The starting design is a nanobody modelled against the addiction module toxin RelE from Bacteroidales.

Target sequence: MTDTKGSIDYQKWVKYIDKNQGLFVWYEDTEDGKNILKNIKDVPEEFQKHALALLNKVRCFAKFNSKKNYYDISVGCSEESQRVTITFERRPQIEEIRLFLNMAKYLDAMLLYRGEKKIDEKIIEELEYNSKK

Starting design: EVQLVESGGGLVQPGGSLRLSCAASGFTFSSYAMSWVRQAPGKGLEWIGRIYSDGSTKYNPSLESLVTISRDNSKNTLYLQMNSLRAEDTATYYCARGITPFSPDYYDAAYWGQGTTVTVSS

Predicted complex (target, then binder):
């Protein structure tokens, strides 16, 4: 699991995702997201506000896994916390870590493992070296 | 029309076991990941785990040793097996369908059942 940390511009993150819709899909644009919006009354009343908040350029997905019928990567941004949170359903691949390092650079932010340990090019190079050994 | 109906709740003694069922209809059950979620009285929702269409699972780490999720696609039924139950496991248990990552504070499942109540008391 990895997060970005720093001064995150939410609108800049939205632009990044919008420019990369071949890789990312907004939750509201998935079949389930569309269905929630169409049928919001079917969501338990106490959770409707939370569900609607997520379906407004707050949550997106990547790396659809056809065997699971599920996305392996979820990315979200909280304007309140000014953080981008990245969640993996399985161990991340090295190229995926590099992708999110590049996203963090675009946002003028740091990529952190579990909110604490900075991930940089040096760490990625070590991971690539060890995977080939 | 998507319908999810939980059953199997009831009163159980501490240390006991219970199996909950979720009957699904109105969609191609075998094609969707399914989740179990619970809500203790006066508390927020707690994600228990998820089973994917290929049968693989992912669990809330704090509950992983106590629960097992399975599915029977021929019966359109999702199961939750719970063992070594404690008073703190008293809750209403829901099954849910949707594309959501694991998040203790975050649920965006598209469809929910009405829940079945489990009470753990001596």
């Amino acid at each position: 699991m990895t997060d970005t940390k720093g001064s995150i511009d939410y609108q800049k993150w939205v632009k990044y995702i919008d420019k990369n819709q071949g890789l990312f899909v907004w939750y509201e644009d998935t079949e389930d997201g569309k269905n929630i919006l169409k049928n919001i009354k079917d969501v338990p009343e106490e959770f409707q506000k939370h569900a609607l908040a997520l379906l407004n350029k707050v949550r997106c997905f990547a790396k659809f896994n056809s065997k699971k019928n599920y996305y392996d990567i979820s990315v979200g941004c909280s304007e309140e916390s000014q953080r981008v949170t990245i969640t993996f359903e399985r161990r991340p691949q090295i190229e995926e870590i590099r992708l999110f390092l590049n996203m963090a650079k675009y946002l003028d932010a740091m990529l952190l493992y579990r909110g604490e340990k900075k991930i940089d090019e040096k760490i990625i190079e070590e991971l690539e070296y060890n995977s080939k050994k | 029309e998507v319908q999810l109906v939980e059953s199997g709740g009831g009163l159980v003694q501490p240390g006991g076991s219970l199996r909950l069922s979720c009957a699904a209809s109105g969609f191609t059950f075998s094609s969707y990941a399914m989740s179990w979620v619970r809500q203790a009285p006066g508390k927020g929702l707690e994600w228990i785990g998820r089973i994917y269409s290929d049968g693989s699972t992912k669990y809330n780490p704090s509950l992983e040793s106590l629960v097992t999720i399975s599915r029977d696609n021929s019966k359109n039924t999702l199961y939750l097996q719970m063992n070594s139950l404690r008073a703190e496991d008293t809750a209403t248990y829901y099954c849910a369908r949707g594309i959501t990552p694991f998040s203790p504070d975050y649920y965006d499942a598209a469809y929910w059942g009405q829940g079945t109540t489990v009470t753990v008391s001596s």

All structures and binding effects here are computed, not measured. Numbering runs sequentially along each chain rather than by an antibody scheme.

The binder's CDR2 loop sits against target Lys67, Lys68, Tyr70 and Glu89, with CDR1 alongside. CDR3 stretches from target Tyr70 across Phe61 to the helices bearing Asp32 and Leu54, while the framework meets target Pro44 and Phe47.

## Mutant 1

How should Asp54 to Gly with Gly98 to Glu rank against the starting design?

Prediction: Far below it. Asp54 in CDR2 rests on target Lys67, and Gly98 in CDR3 grazes target Asp32 and Tyr70. The mutant cannot be placed reliably. Glutamate may crowd the site or repel Asp32, though either mutation could be responsible.

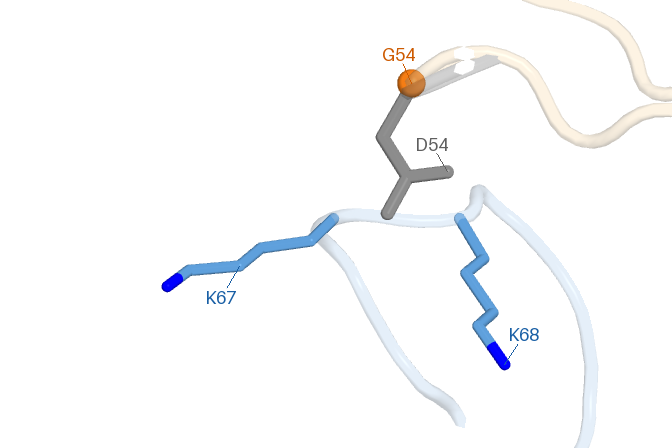
Asp54 to Gly overlaid on the earlier pose, with the old side chain gray, the new orange, and target Lys67 and Lys68 blue. Each close-up shows one of several predicted models, with close polar atoms joined by dashes; only those that persist from model to model count as bonds in the text.

## Mutant 2

Evaluate Ser53 to Asp, Tyr107 to Asn and Asp108 to Gly: better binder, worse or equivalent?

Prediction: Worse. Ser53 in CDR2 hydrogen-bonds to the backbone of target Lys68. In CDR3, the backbones of Tyr107 and Asp108 bond to target His50 and Tyr27, respectively. No dependable pose emerges afterward, so a loosened CDR3 is only one possible cause.

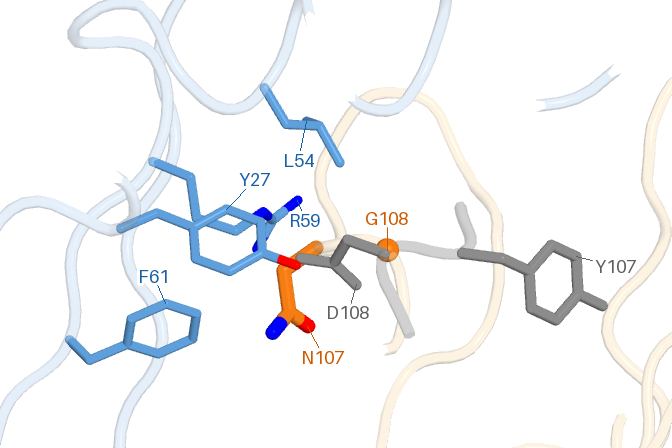
Asp108 to Gly and Tyr107 to Asn, with target Tyr27, Leu54, Arg59 and Phe61.

## Mutant 3

Does Asp108 to Tyr with Tyr111 to Gln make a stronger binder?

Prediction: Yes, stronger, and it becomes the running best. Asp108 lies against target Tyr27 and Leu54, whereas tyrosine only brushes these, Ile36 and His50. Position 111 loosens on target Asn35, and binder Arg97 loses its salt bridge to target Asp32. These contacts do not explain the gain, although a ring may suit this largely nonpolar patch better than a charge.

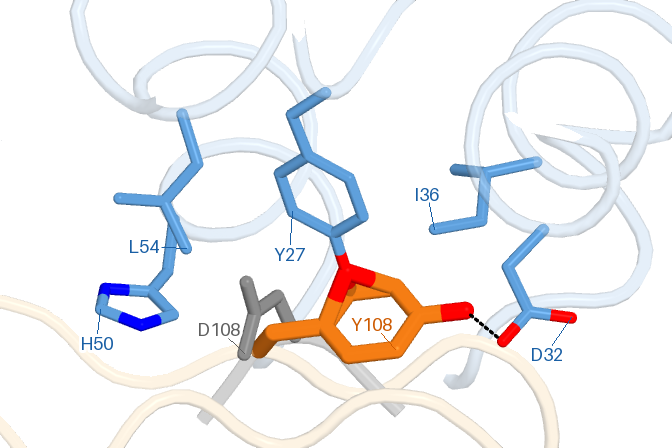
Asp108 to Tyr, with target Tyr27, Ile36, His50 and Leu54.

## Mutant 4

What is the binding verdict on Gly98 to Ile with Ala110 to Met?

Prediction: Unfavorable, with much weaker binding. Both small CDR3 residues sit by target Asp32, and Ala110 also meets target Ile36. The mutant has no trustworthy pose, perhaps because one or both sites lack room for bulk.

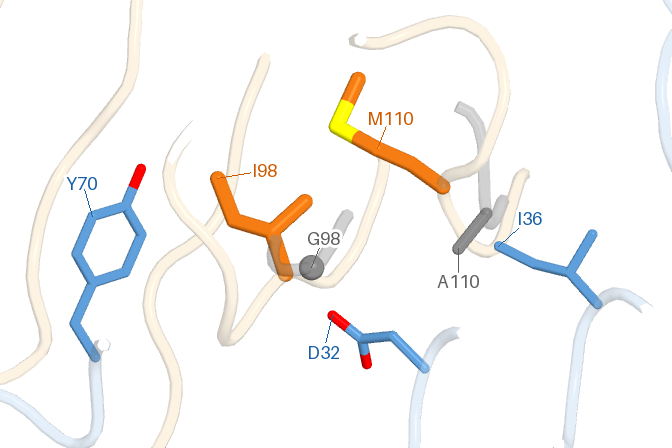
Ala110 to Met and Gly98 to Ile, with target Asp32, Ile36 and Tyr70.

## Mutant 5

Does Ile99 to Tyr with Pro104 to Asn compromise recognition of the target?

Prediction: No, recognition is about the same, and the running best stands. Ile99 in CDR3 nestles against target Thr30, Phe61 and Tyr71. Tyrosine meets target Glu31, Phe64, Tyr70 and Tyr71 and adds hydrogen bonds, while binder Ala110 leaves target Asp32. Position 104 has no lasting contact either way. The added bonds may merely replace bonds to water.

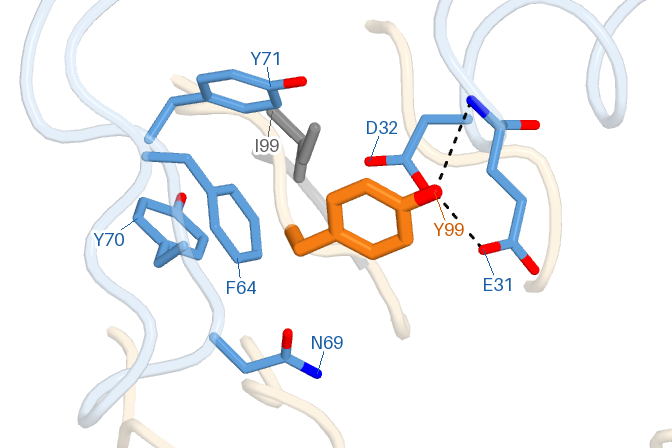
Ile99 to Tyr on the new pose, with target Glu31, Phe64, Tyr70 and Tyr71.

## Mutant 6

How should Tyr52 to Ala with Gly98 to Ala rank against the running best?

Prediction: Far below it. Tyr52 in CDR2 lies against target Lys68 and Tyr70 and hydrogen-bonds to Glu89. The mutant's placement is uncertain. Removing that ring could be costly, as could adding even a methyl group at 98.

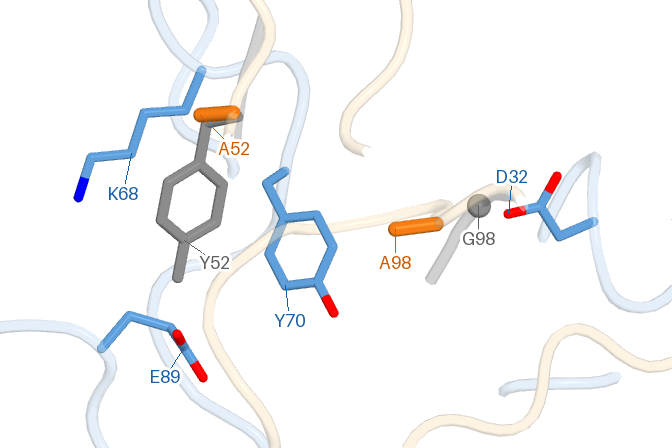
Tyr52 to Ala and Gly98 to Ala on the earlier pose, with target Asp32, Lys68, Tyr70 and Glu89.

## Mutant 7

Evaluate Tyr52 to Gln with Ser103 to Asn: better binder, worse or equivalent?

Prediction: Worse. Gln52 keeps none of the tyrosine's contacts, position 103 in CDR3 loses its faint touch on target Arg59, and the binder sits differently. A flexible amide is probably a poor substitute for the ring, though that mutation is not isolated.

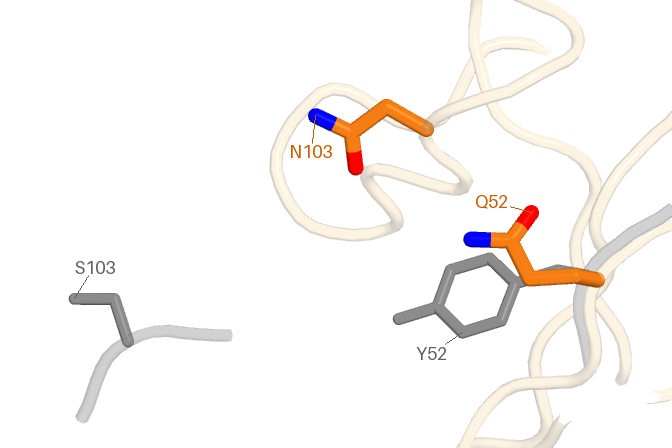
Tyr52 to Gln and Ser103 to Asn on the new pose, with no target residue near enough to draw.

## Mutant 8

Does Tyr52 to Phe with Phe102 to Gly make a stronger binder?

Prediction: No, roughly equivalent, so neither is kept. Phe52 still rests on target Lys68 and Tyr70 but cannot hydrogen-bond to Glu89. Position 102 in CDR3 trades packing against target Thr87 for a graze of Tyr70. The ring at 52 seems to matter more than its hydroxyl.

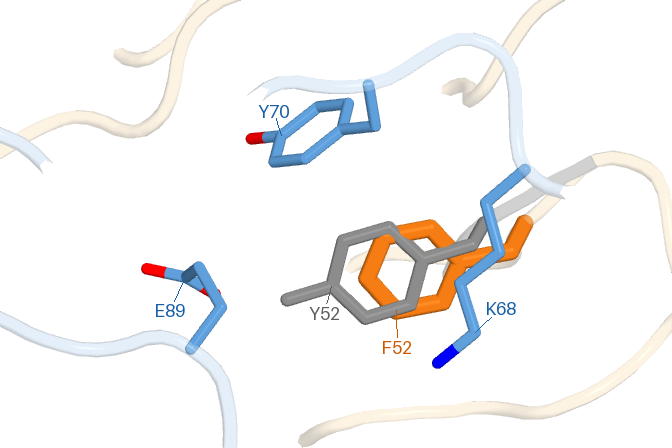
Tyr52 to Phe, with target Lys68, Tyr70 and Glu89.

## Mutant 9

What is the binding verdict on Pro104 to Leu with Tyr106 to Met?

Prediction: Unfavorable, with weaker binding. Tyr106 in CDR3 leans on target Arg59, whereas methionine only skims target Leu54. Binder Pro101 also comes off target Phe61. Position 104 still has no steady partner, so any effect there is probably through loop shape.

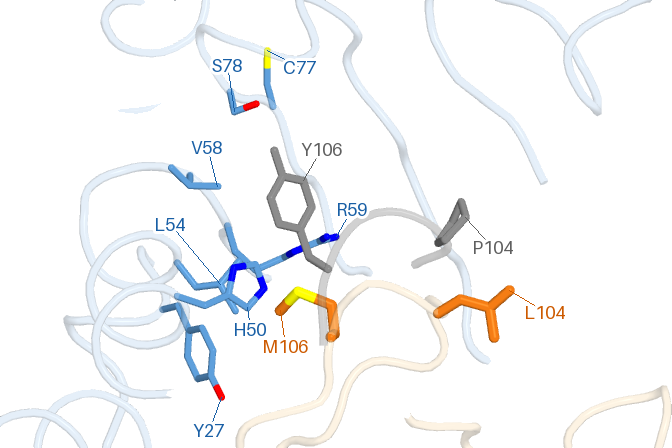
Tyr106 to Met and Pro104 to Leu, with target Tyr27, His50, Leu54 and Arg59.

## Mutant 10

Do Lys58 to Tyr, Gly98 to Ala and Tyr108 to Asp compromise recognition?

Prediction: Yes, severely. Beforehand, Lys58 in CDR2 lies against target Glu89, while Gly98 and Tyr108 touch the target lightly. Afterward there is no reliable pose. That repeats the pattern of the earlier Gly98 replacements, but all three mutations could contribute.

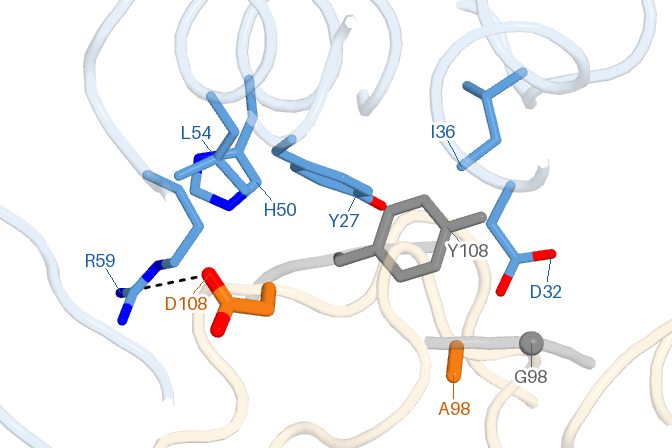
Tyr108 to Asp and Gly98 to Ala, with target Tyr27, Asp32, His50 and Leu54.

## Mutant 11

How should Lys58 to Asn, Tyr106 to Ser and Gln111 to Tyr together rank against the running best?

Prediction: About level, so none is kept. Asn58 hydrogen-bonds to target Glu89 in place of lysine's packing, Ser106 lets go of target Arg59, and position 111 still just brushes target Asn35. Tyr106 thus looks replaceable, which cautions against blaming its loss alone for mutant 9.

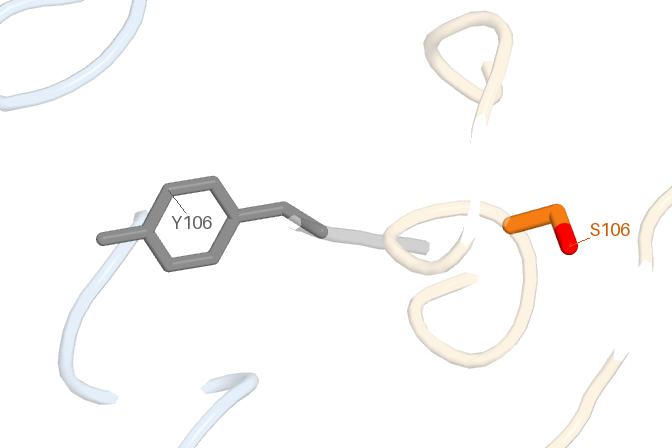
Tyr106 to Ser on the new pose, with no target residue near enough to draw.

## Mutant 12

Evaluate Thr100 to Gly, Asp105 to Asn and Gln111 to Tyr: better binder, worse or equivalent?

Prediction: Better, and all three CDR3 mutations enter the running best. Gly100 preserves the backbone hydrogen bond to target Tyr70, and position 105 remains without steady contact. Where glutamine grazed target Asn35, Tyr111 bonds to target Glu31 and rests on Asn39. Binder Tyr52 and Lys58 gain contacts with target Glu89, though binder Ile99 loses its bond to target Asp32. Since mutant 11 carries Tyr111 without a gain, altered loop shape or charge may contribute.

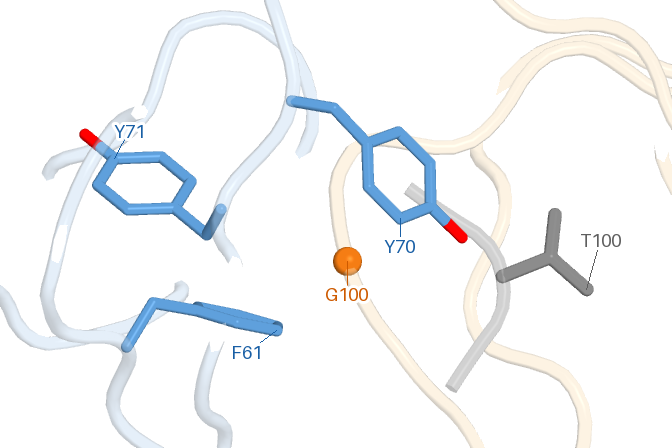
Thr100 to Gly on the new pose, with target Phe61, Tyr70 and Tyr71.

## Mutant 13

Does Gly100 to Asn with Tyr108 to Asp make a stronger binder?

Prediction: No, far weaker. In the running best, Tyr108 lies against target Leu54 and Arg59, hydrogen-bonding to the latter. Aspartate keeps the Leu54 contact and forms a salt bridge with Arg59. Asn100 retains the bond to target Tyr70, but binder Ile99 loses its backbone pairing with target Tyr71. The salt bridge may not repay stripping water from aspartate, or Asn100 may distort the loop.

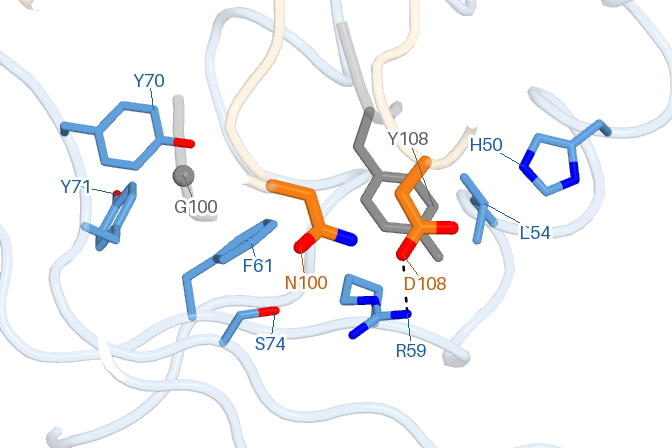
Tyr108 to Asp and Gly100 to Asn, with target Leu54, Arg59, Tyr70 and Tyr71.

## Mutant 14

What is the binding verdict on Tyr52 to Glu with Ser53 to Trp?

Prediction: Unfavorable, with much weaker binding. These CDR2 positions abandon target Lys67, Lys68, Tyr70 and Glu89. In a different pose, Glu52 meets target Met1 and Arg114, and Trp53 lies on target Phe88 and Arg90 through Pro92. Ring loss, repulsion from Glu89 or tryptophan's bulk could each disfavor the original fit.

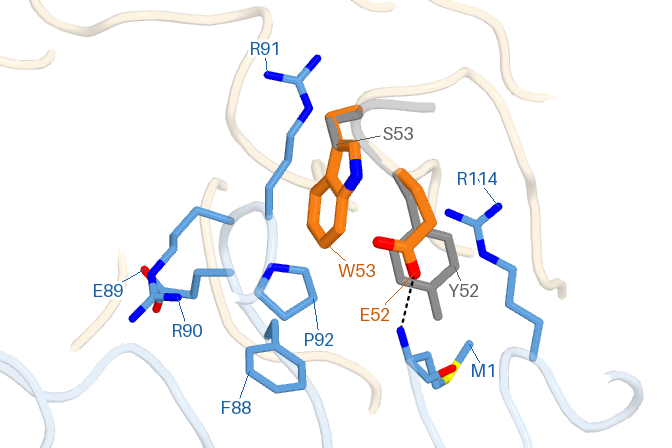
Ser53 to Trp and Tyr52 to Glu on the new pose, with target Met1, Phe88, Arg90 and Arg114.

## Mutant 15

Does Phe29 to Ile with Tyr32 to Ala compromise recognition?

Prediction: No, recognition improves, and both are kept. Neither new CDR1 residue holds a target contact, and previously only Tyr32 grazed target Asn69. Binder Ser53 and Asp54 now pair backbones with target Lys68 and Lys67, while a few other contacts drop away. Smaller CDR1 side chains may let neighboring CDR2 settle, an indirect effect the contacts cannot establish.

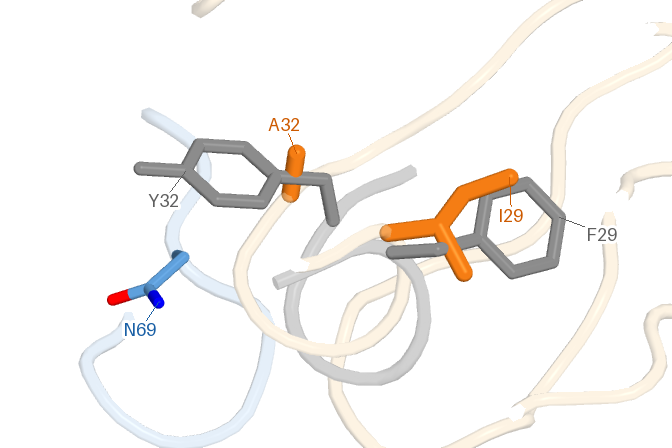
Tyr32 to Ala and Phe29 to Ile, with target Asn69.

## What the target wants

Mutant 15 is the overall best, predicted to bind far better than the start. It carries Phe29 to Ile, Tyr32 to Ala, Thr100 to Gly, Asp105 to Asn and Asp108 to Tyr, with position 111 back to tyrosine.

Final design: EVQLVESGGGLVQPGGSLRLSCAASGFTISSAAMSWVRQAPGKGLEWIGRIYSDGSTKYNPSLESLVTISRDNSKNTLYLQMNSLRAEDTATYYCARGIGPFSPNYYYAAYWGQGTTVTVSS

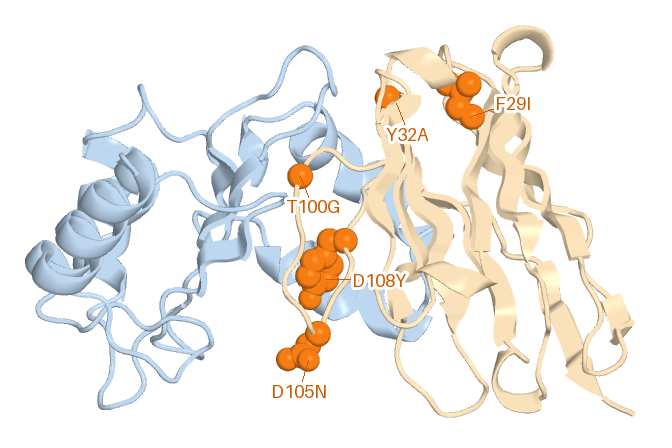
The final complex, with the target pale blue, the binder pale orange and side chains that differ from the start as orange spheres.

No mutation is tested alone, so preferences at single positions are inferences. In CDR2, the predictions favor an aromatic ring at 52 against target Lys68 and Tyr70, with a small serine at 53. Binder Arg50 and Lys58 form salt bridges with target Glu89, though asparagine appears tolerable at 58.

In CDR3, they favor glycine at 98 and 100, isoleucine or tyrosine at 99 against target Tyr71, and tyrosine at 108 near target Leu54. Binder Pro101 rests on the target's strands, and framework Leu45, Tyr94 and Trp112 cover target Phe47 and Pro44. Smaller residues at 29 and 32 in CDR1 are favored as a pair.

The predictions argue against any side chain at 98, losing the ring at 52, and aspartate at 108, even when it offers a salt bridge.